# Mutating a minibinder against a DUF2116 family Zn-ribbon protein

The target was a DUF2116 family Zn-ribbon domain-containing protein from a Bacteroidales bacterium. Its site comprised helical segments, a loop and a short strand, with both hydrophobic and charged side chains.

Target sequence: MGYDKNIRKMPVCLECGNRIRYGRTDKKFCCEDCRTKHHNDLARAGRSFRNKVIAIINRNYEILDGILRMGMDSADLVDLSALGFAPGMVTSYRHIGKHDVFTCYDIKYIMTKTRIYSIVKINNLSVNLQIKTEMKDQ

Starting binder, 68 residues: SREMRDIYGYSKILKKRGPTDAQVQQKVNEIRRVSGITLTPAEVRDFIENVESPEGKALFQELLRAAQ

Computed backbone of the complex, before any changes:
Amino acid sequence: MGYDKNIRKMPVCLECGNRIRYGRTDKKFCCEDCRTKHHNDLARAGRSFRNKVIAIINRNYEILDGILRMGMDSADLVDLSALGFAPGMVTSYRHIGKHDVFTCYDIKYIMTKTRIYSIVKINNLSVNLQIKTEMKDQ
Amino acid sequence: SREMRDIYGYSKILKKRGPTDAQVQQKVNEIRRVSGITLTPAEVRDFIENVESPEGKALFQELLRAAQ
Repeated sequence: MGYDKNIRKMPVCLECGNRIRYGRTDKKFCCEDCRTKHHNDLARAGRSFRNKVIAIINRNYEILDGILRMGMDSADLVDLSALGFAPGMVTSYRHIGKHDVFTCYDIKYIMTKTRIYSIVKINNLSVNLQIKTEMKDQ
Repeated sequence: SREMRDIYGYSKILKKRGPTDAQVQQKVNEIRRVSGITLTPAEVRDFIENVESPEGKALFQELLRAAQ
């Protein structure tokens, strides 16, 4: 290995860890296969993380939908937590008047430190009523 | 099964509120669907009332085994 000082200053491949033997000193990968694998692995890891977050939100939705299917519109957070409800995992938040109003997809609710209440689906009925009201005004 | 564990968790909520006849019948149907076991409405009311008791927990374990 009769390499000069420049080879010893060359970076290692971010994917395989082998010393990069040729090219610019800011080269990040020894070959196209390593570059592609590294970028694909990063993309896969990003998708995996986002899917885990979505699964938590989906579970919250299942729990709230179950409350609605029983004909109820409120529950204690301790009981929801026992079902696996994660209070911080929401799709939107607004503070309106004195209330903290949240959504989980198409379900809206108010949350306090101990309870969730006014659980309602902001569904086709709510949207349809708004549409019909606007159409009547036309 | 998660569905049967959920049925147990919702039963605690129903106990706090006092279940209606419609809610009891819904729970009869859900237990039959998930476990294959048909309970009467009276048996489901007793299950909900005793959900945290040893008797309720024993029935839950039986239902859970039936649901695989």

The binder's first helix laid Y10, I13, L14 and R17 across a patch including target I67, M70, M72 and L83. On either side, binder D6 formed a salt bridge with target R59, and binder K16 with target D76 and D79. From the second helix, Q23 and Q26 hydrogen-bonded to the target backbone.

All structures and effects on binding described here were computed predictions, not measurements.

## Design 1: R to Y at position 2, I to L at 13, L to F at 14

These mutations were evaluated together, and the predicted effect on binding was strongly unfavorable. In the parent sequence, R2 sat near the like-charged target R59, while I13 and L14 both contacted target M72. The variant could not be placed reliably, and no single mutation could be blamed.

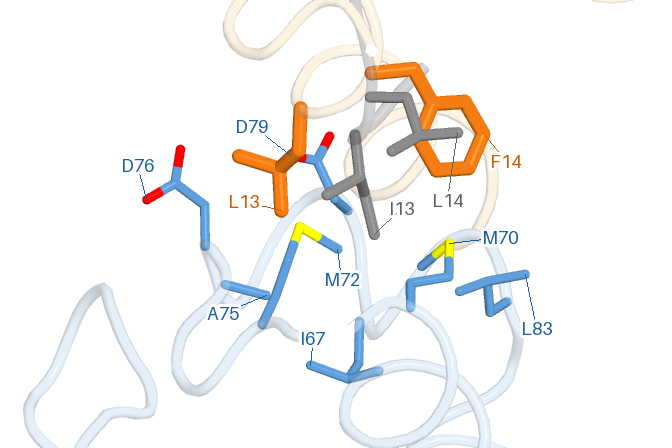
Mutations to L13 and F14 overlaid on the parent pose near target M70, M72 and D79, with old side chains gray, new ones orange and target residues blue. Dashes in these pictures mark polar contacts in a single prediction; the text goes by what most predictions agree on, which may be fewer bonds.

## Design 2: I to T at position 13

For this mutation, the computed verdict was strongly unfavorable. I13 had rested against target M72 and D79, and threonine left no dependable binding geometry. It keeps the branching but is smaller and more polar, suggesting that hydrophobic bulk mattered here.

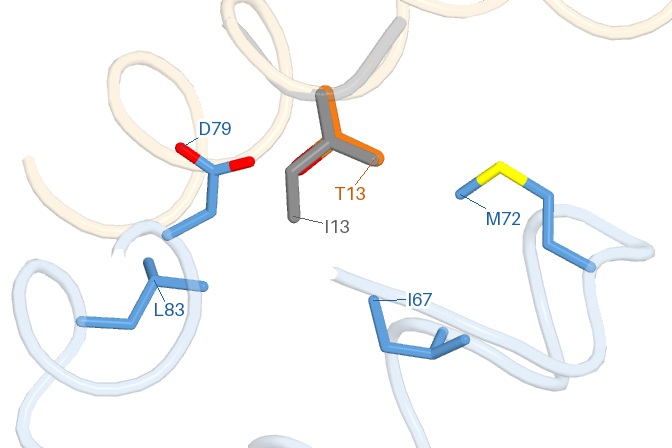
I to T at position 13, overlaid on the parent pose beside target I67, M72, D79 and L83.

## Design 3: I to L at position 13

Against the target, the leucine variant was predicted to perform worse than the parent sequence. It kept the contacts with target M72 and D79 and added A75, but binder Y10 lost target I67. Leucine's different shape may have disturbed the neighboring packing.

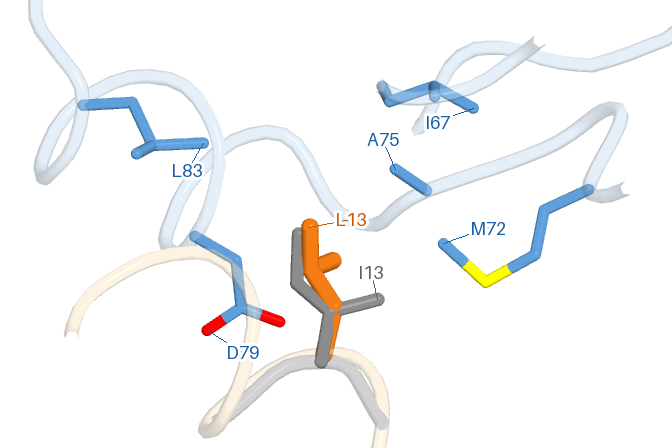
I to L at position 13, with target I67, M72, A75 and D79.

## Design 4: I to Q at position 13

Glutamine was assessed here, and the computational call was strongly unfavorable. No convincing complex emerged, plausibly because a polar amide was a poor replacement for the hydrocarbon against target M72.

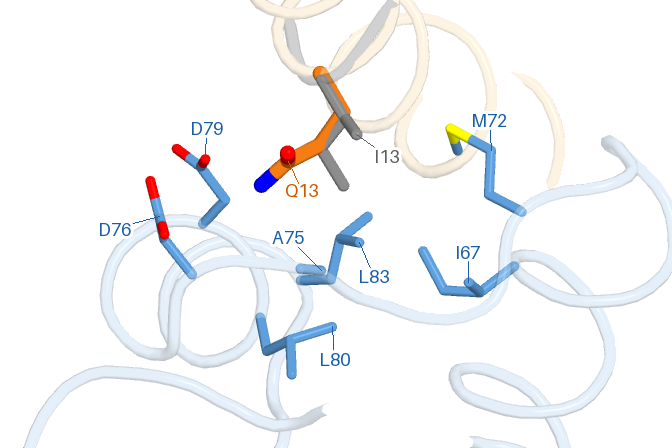
I to Q at position 13, superimposed on the parent pose near target M72, D79 and L83.

## Design 5: L to M at position 14

With methionine, the predicted binding verdict was strongly unfavorable. Like leucine, it contacted target M70 and M72, and binder Y10 even gained packing against target I63. The contacts did not explain the drop.

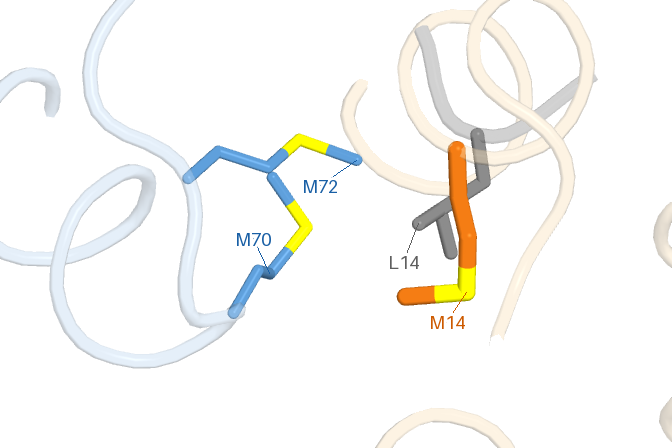
L to M at position 14, with target M70 and M72.

## Design 6: K to L at position 16

This variant was modelled as far worse than the parent sequence. K16 had formed salt bridges with target D76 and D79, and without it the binder's placement became uncertain. That acidic patch probably needed a positive partner, which leucine cannot supply.

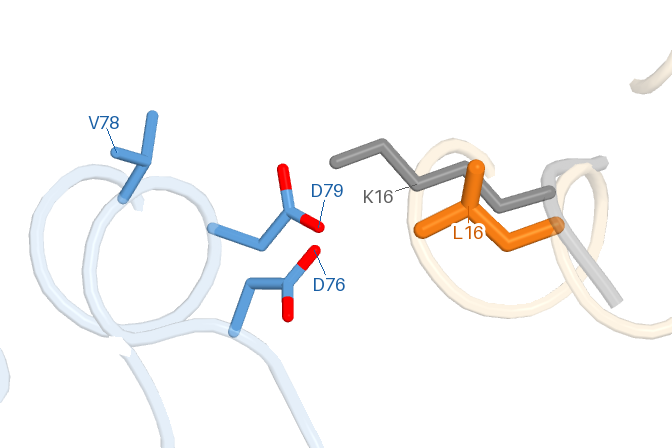
K to L at position 16, with target D76, V78 and D79.

## Design 7: Y to F at position 10, L to V at 14, R to W at 17

The predicted effect of this combination was strongly unfavorable, with no trustworthy pose. Phenylalanine lacks the hydroxyl available for Y10's hydrogen bond to the target I63 backbone. Meanwhile, valine shortened one side chain touching target M72 and tryptophan enlarged another, so any of the three could have contributed.

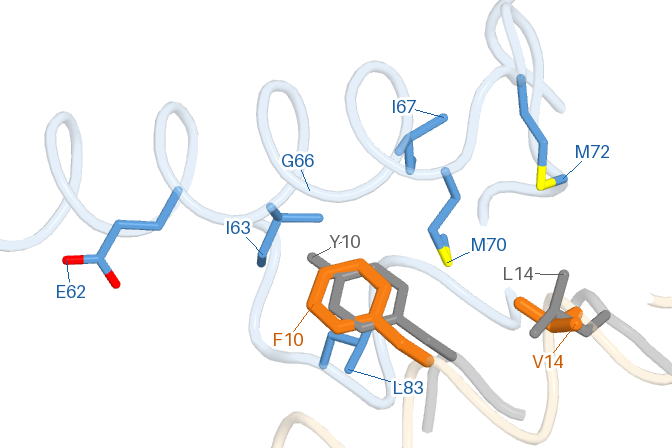
Mutations to F10 and V14, with target I63, I67, M70 and M72.

## Design 8: G to L at position 9, Y to H at 10, I to L at 13

For this set, the computed verdict was strongly unfavorable, and the binding mode was unresolved. G9 had only grazed target L83, so leucine may have crowded it. Histidine offered less hydrophobic surface than Y10 for target I67, M70 and L83, and leucine at 13 had already been detrimental alone.

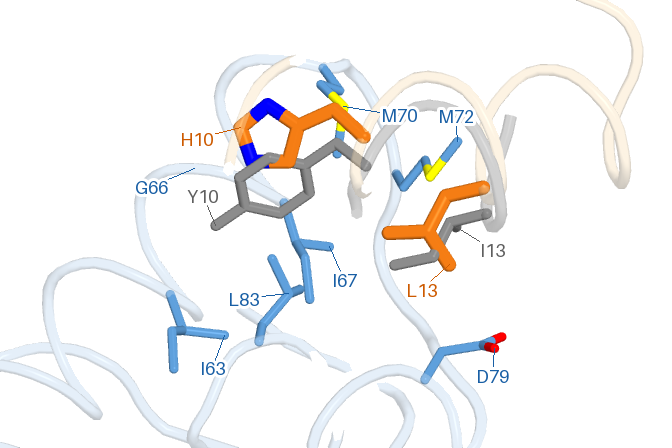
Mutations to H10 and L13, with target I67, M70, M72 and L83.

## Design 9: L to T at position 14, Q to I at 23, Q to F at 26

This variant was predicted to fare far worse than the parent sequence and had no reliable placement. Binder Q23 and Q26 had hydrogen-bonded to the backbone of target M70 and R69, respectively, which nonpolar side chains cannot do. Threonine also brought polarity where L14 had met target M70 and M72.

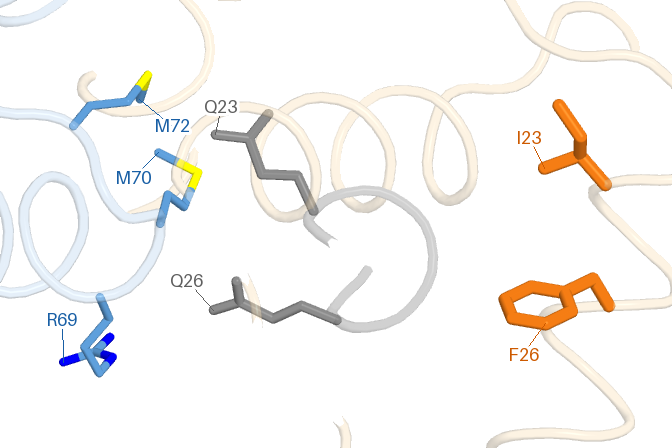
Mutations to I23 and F26, overlaid on the parent pose near target R69, M70 and M72.

## Design 10: R to Q at position 17

This mutation was evaluated for its effect on binding, and the prediction was favorable. R17 had leaned against target M72, whereas Q17 hydrogen-bonded to the backbone of target S74. The shorter, neutral amide apparently suited that strand.

Elsewhere, binder Y10 gained target M72, I13 gained target A75, and L14 lost target M70. Binder Q23 shifted its backbone hydrogen bond from target M70 to G71. This design became the parent sequence.

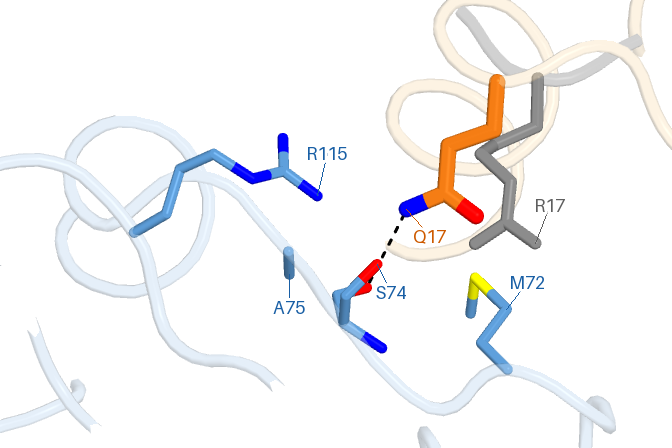
R to Q at position 17, with target M72, S74, A75 and R115.

## Design 11: D to V at position 6, Y to F at 10, E to R at 30

Here the modelled verdict was strongly unfavorable, without a credible complex. Binder D6 and E30 had formed salt bridges with target R59 and R69, respectively. The mutations removed one charge, reversed the other and deleted the Y10 hydroxyl, so several polar anchors were probably lost together.

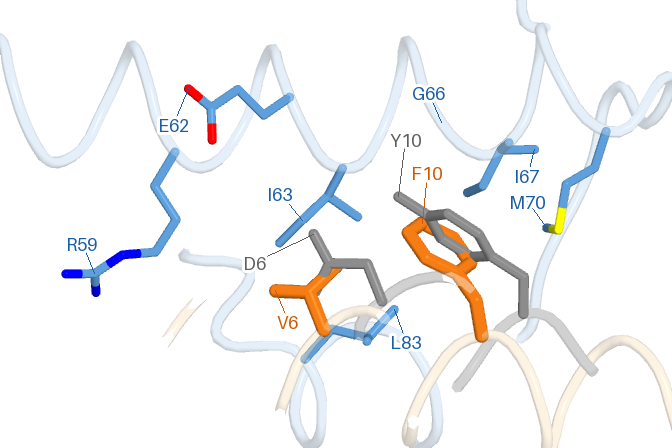
Mutations to V6 and F10, with target R59, I63, I67 and M70.

## Design 12: Q to E at position 23

The glutamate variant was predicted to perform far worse than the parent sequence. Q23 had hydrogen-bonded to the target G71 backbone, while E23 merely brushed target M70 and M72. Binder Q17 also lost its bond to target S74, and the nearby packing shifted. Glutamine can donate a hydrogen bond to a backbone carbonyl and charged glutamate cannot, a likely reason for the difference.

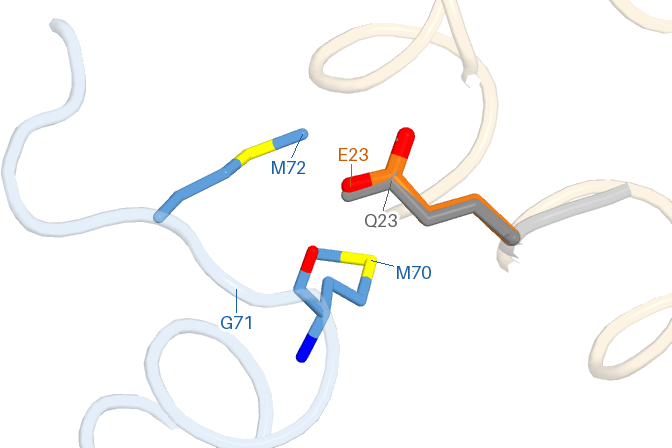
Q to E at position 23, with the old binder overlaid on the new pose beside target M70, G71 and M72.

## Design 13: Q to Y at position 17, Q to M at 26, E to W at 30

Assessed together, these mutations drew a strongly unfavorable prediction, and the pose was uncertain. Large aromatics replaced Q17, which had bonded to target S74, and E30, which had paired with target R69. Those losses may have mattered, but could not be separated from replacing Q26, which by then lay against target M70.

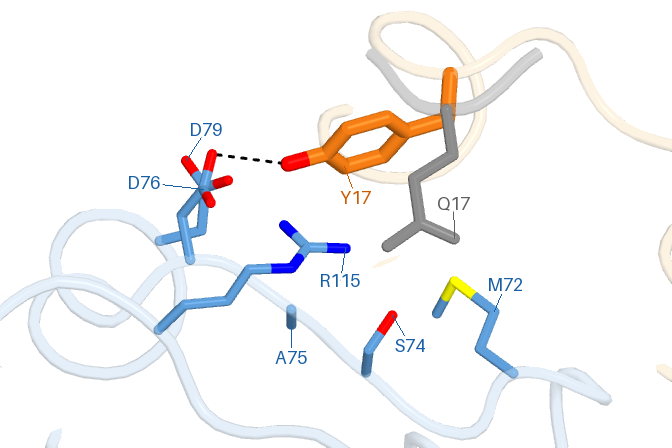
Q to Y at position 17, with target M72, S74, A75 and D76.

## Design 14: V to I at position 24

For isoleucine here, the computed verdict was neutral. Neither side chain made lasting contact with the target, and the parent sequence kept V24.

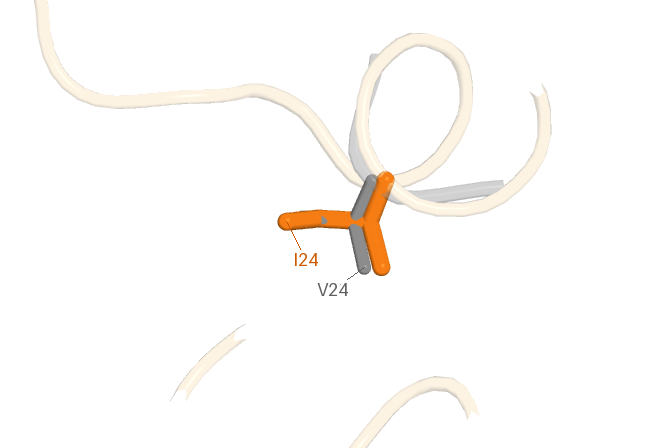
V to I at position 24, with no target residue near enough to draw.

## Design 15: Q to S at position 26, K to G at 27, V to I at 51

Against the target, this variant was predicted to perform better than the parent sequence. S26 retained contact with target M70, whereas G27 only skimmed it where K27 had packed. Loop position 51 had no steady target contact before or after. Binder K16 lost its packing against target D79 but kept its salt bridges.

Smaller side chains might have eased the fit around target M70, though the contacts offered no clear explanation and no mutation was isolated. All three were carried forward alongside Q17.

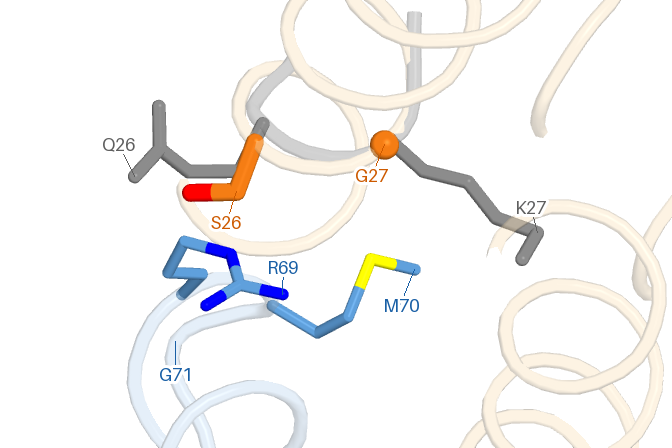
Mutations to S26 and G27, with target R69, M70 and G71.

## Design 16: K to R at position 16

Arginine was evaluated, and its predicted effect was neutral. It preserved the salt bridges with target D76 and D79. Taken with the leucine result, this suggested that positive charge mattered more than exact shape. K16 stayed.

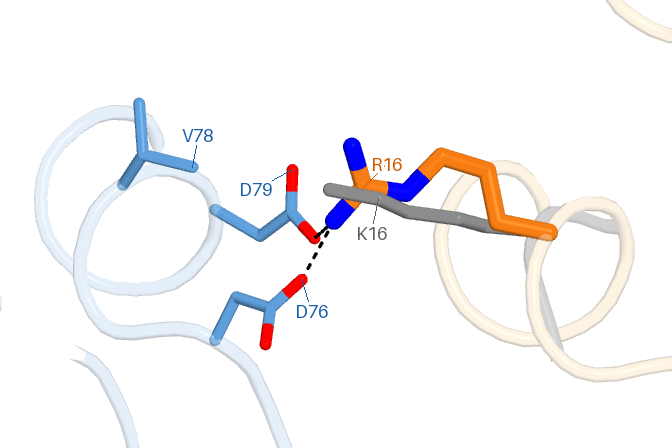
K to R at position 16, with target D76, V78 and D79.

## Design 17: D to W at position 6, Y to W at 10, S to Y at 11

For these aromatics, the computed verdict was strongly unfavorable. W6 lay against target R59 and E62 without D6's salt bridge. W10 still occupied the hydrophobic patch but lost target I67 and the hydrogen bond to target I63. Y11 contacted target M70 more fully than serine had, and binder R2 no longer sat close to target R59. The added packing apparently could not compensate for the lost interactions.

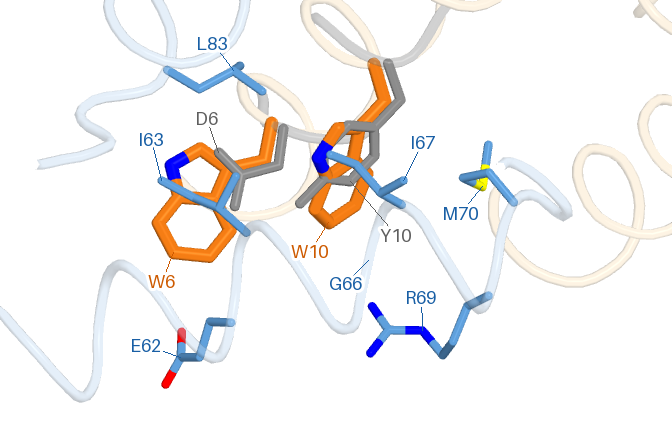
Mutations to W6 and W10, with target E62, I63, M70 and L83.

## Design 18: I to M at position 13

The methionine variant was modelled as on par with the parent sequence. It kept target M72 and D79, gave up A75, and reached I67, L80 and L83, while binder Q17 gained target M72. A flexible hydrophobic chain seemed to fit where leucine had fitted less well, but the wider reach brought no clear advantage. I13 stayed.

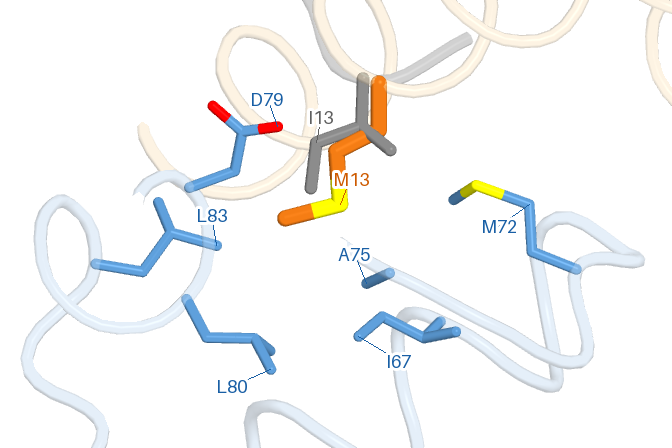
I to M at position 13, with target I67, M72, D79, L80 and L83.

## Design 19: R to N at position 2, D to S at 6, S to G at 11

The computational call on this combination was neutral. N2 lost R2's salt bridge with target E62, but also its like-charge encounter with target R59. S6 hydrogen-bonded to R59 in place of the salt bridge, and G11 lost only a glancing contact with target M70. Gains and losses may have cancelled, and the mutations were not kept.

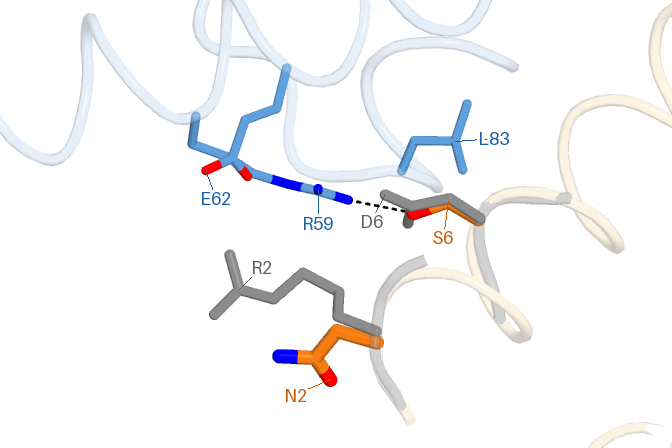
Mutations to N2 and S6, with target R59, E62 and L83.

## The final sequence and what this target wants

The best was design 15, predicted to be far better than the start. It carried R to Q at position 17, Q to S at 26, K to G at 27 and V to I at 51, and its interface was modelled with confidence.

Final sequence: SREMRDIYGYSKILKKQGPTDAQVQSGVNEIRRVSGITLTPAEVRDFIENIESPEGKALFQELLRAAQ

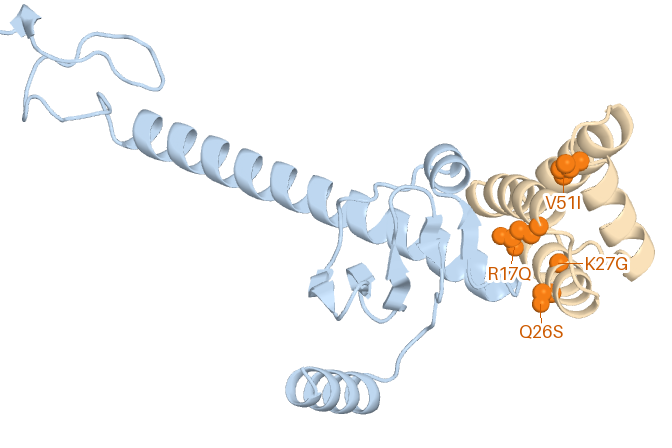
The final complex, with the target pale blue, the binder pale orange and side chains that differ from the start as orange spheres.

The predictions favored a closely fitted hydrophobic center of binder Y10, I13 and L14 against target I67, M70, M72 and L83. Position 13 accepted isoleucine or methionine, did worse with leucine and far worse with polar residues. Position 14 preferred leucine even over methionine. Y10 combined packing with a backbone hydrogen bond, although it was never mutated alone.

Around that center, they favored glutamines at 17 and 23 for the backbone of target S74 and G71, and lysine or arginine at 16 for target D76 and D79. Binder E30 complemented target R69, though its contribution was not isolated. Small residues at 26 and 27 were favored as a set with I51, while positions 2, 6 and 11 tolerated a joint change to smaller residues.

By these predictions, the things to avoid were polar side chains at 13, losing the charge at 16, an acid at 23, and trading several polar contacts for hydrophobic bulk at once.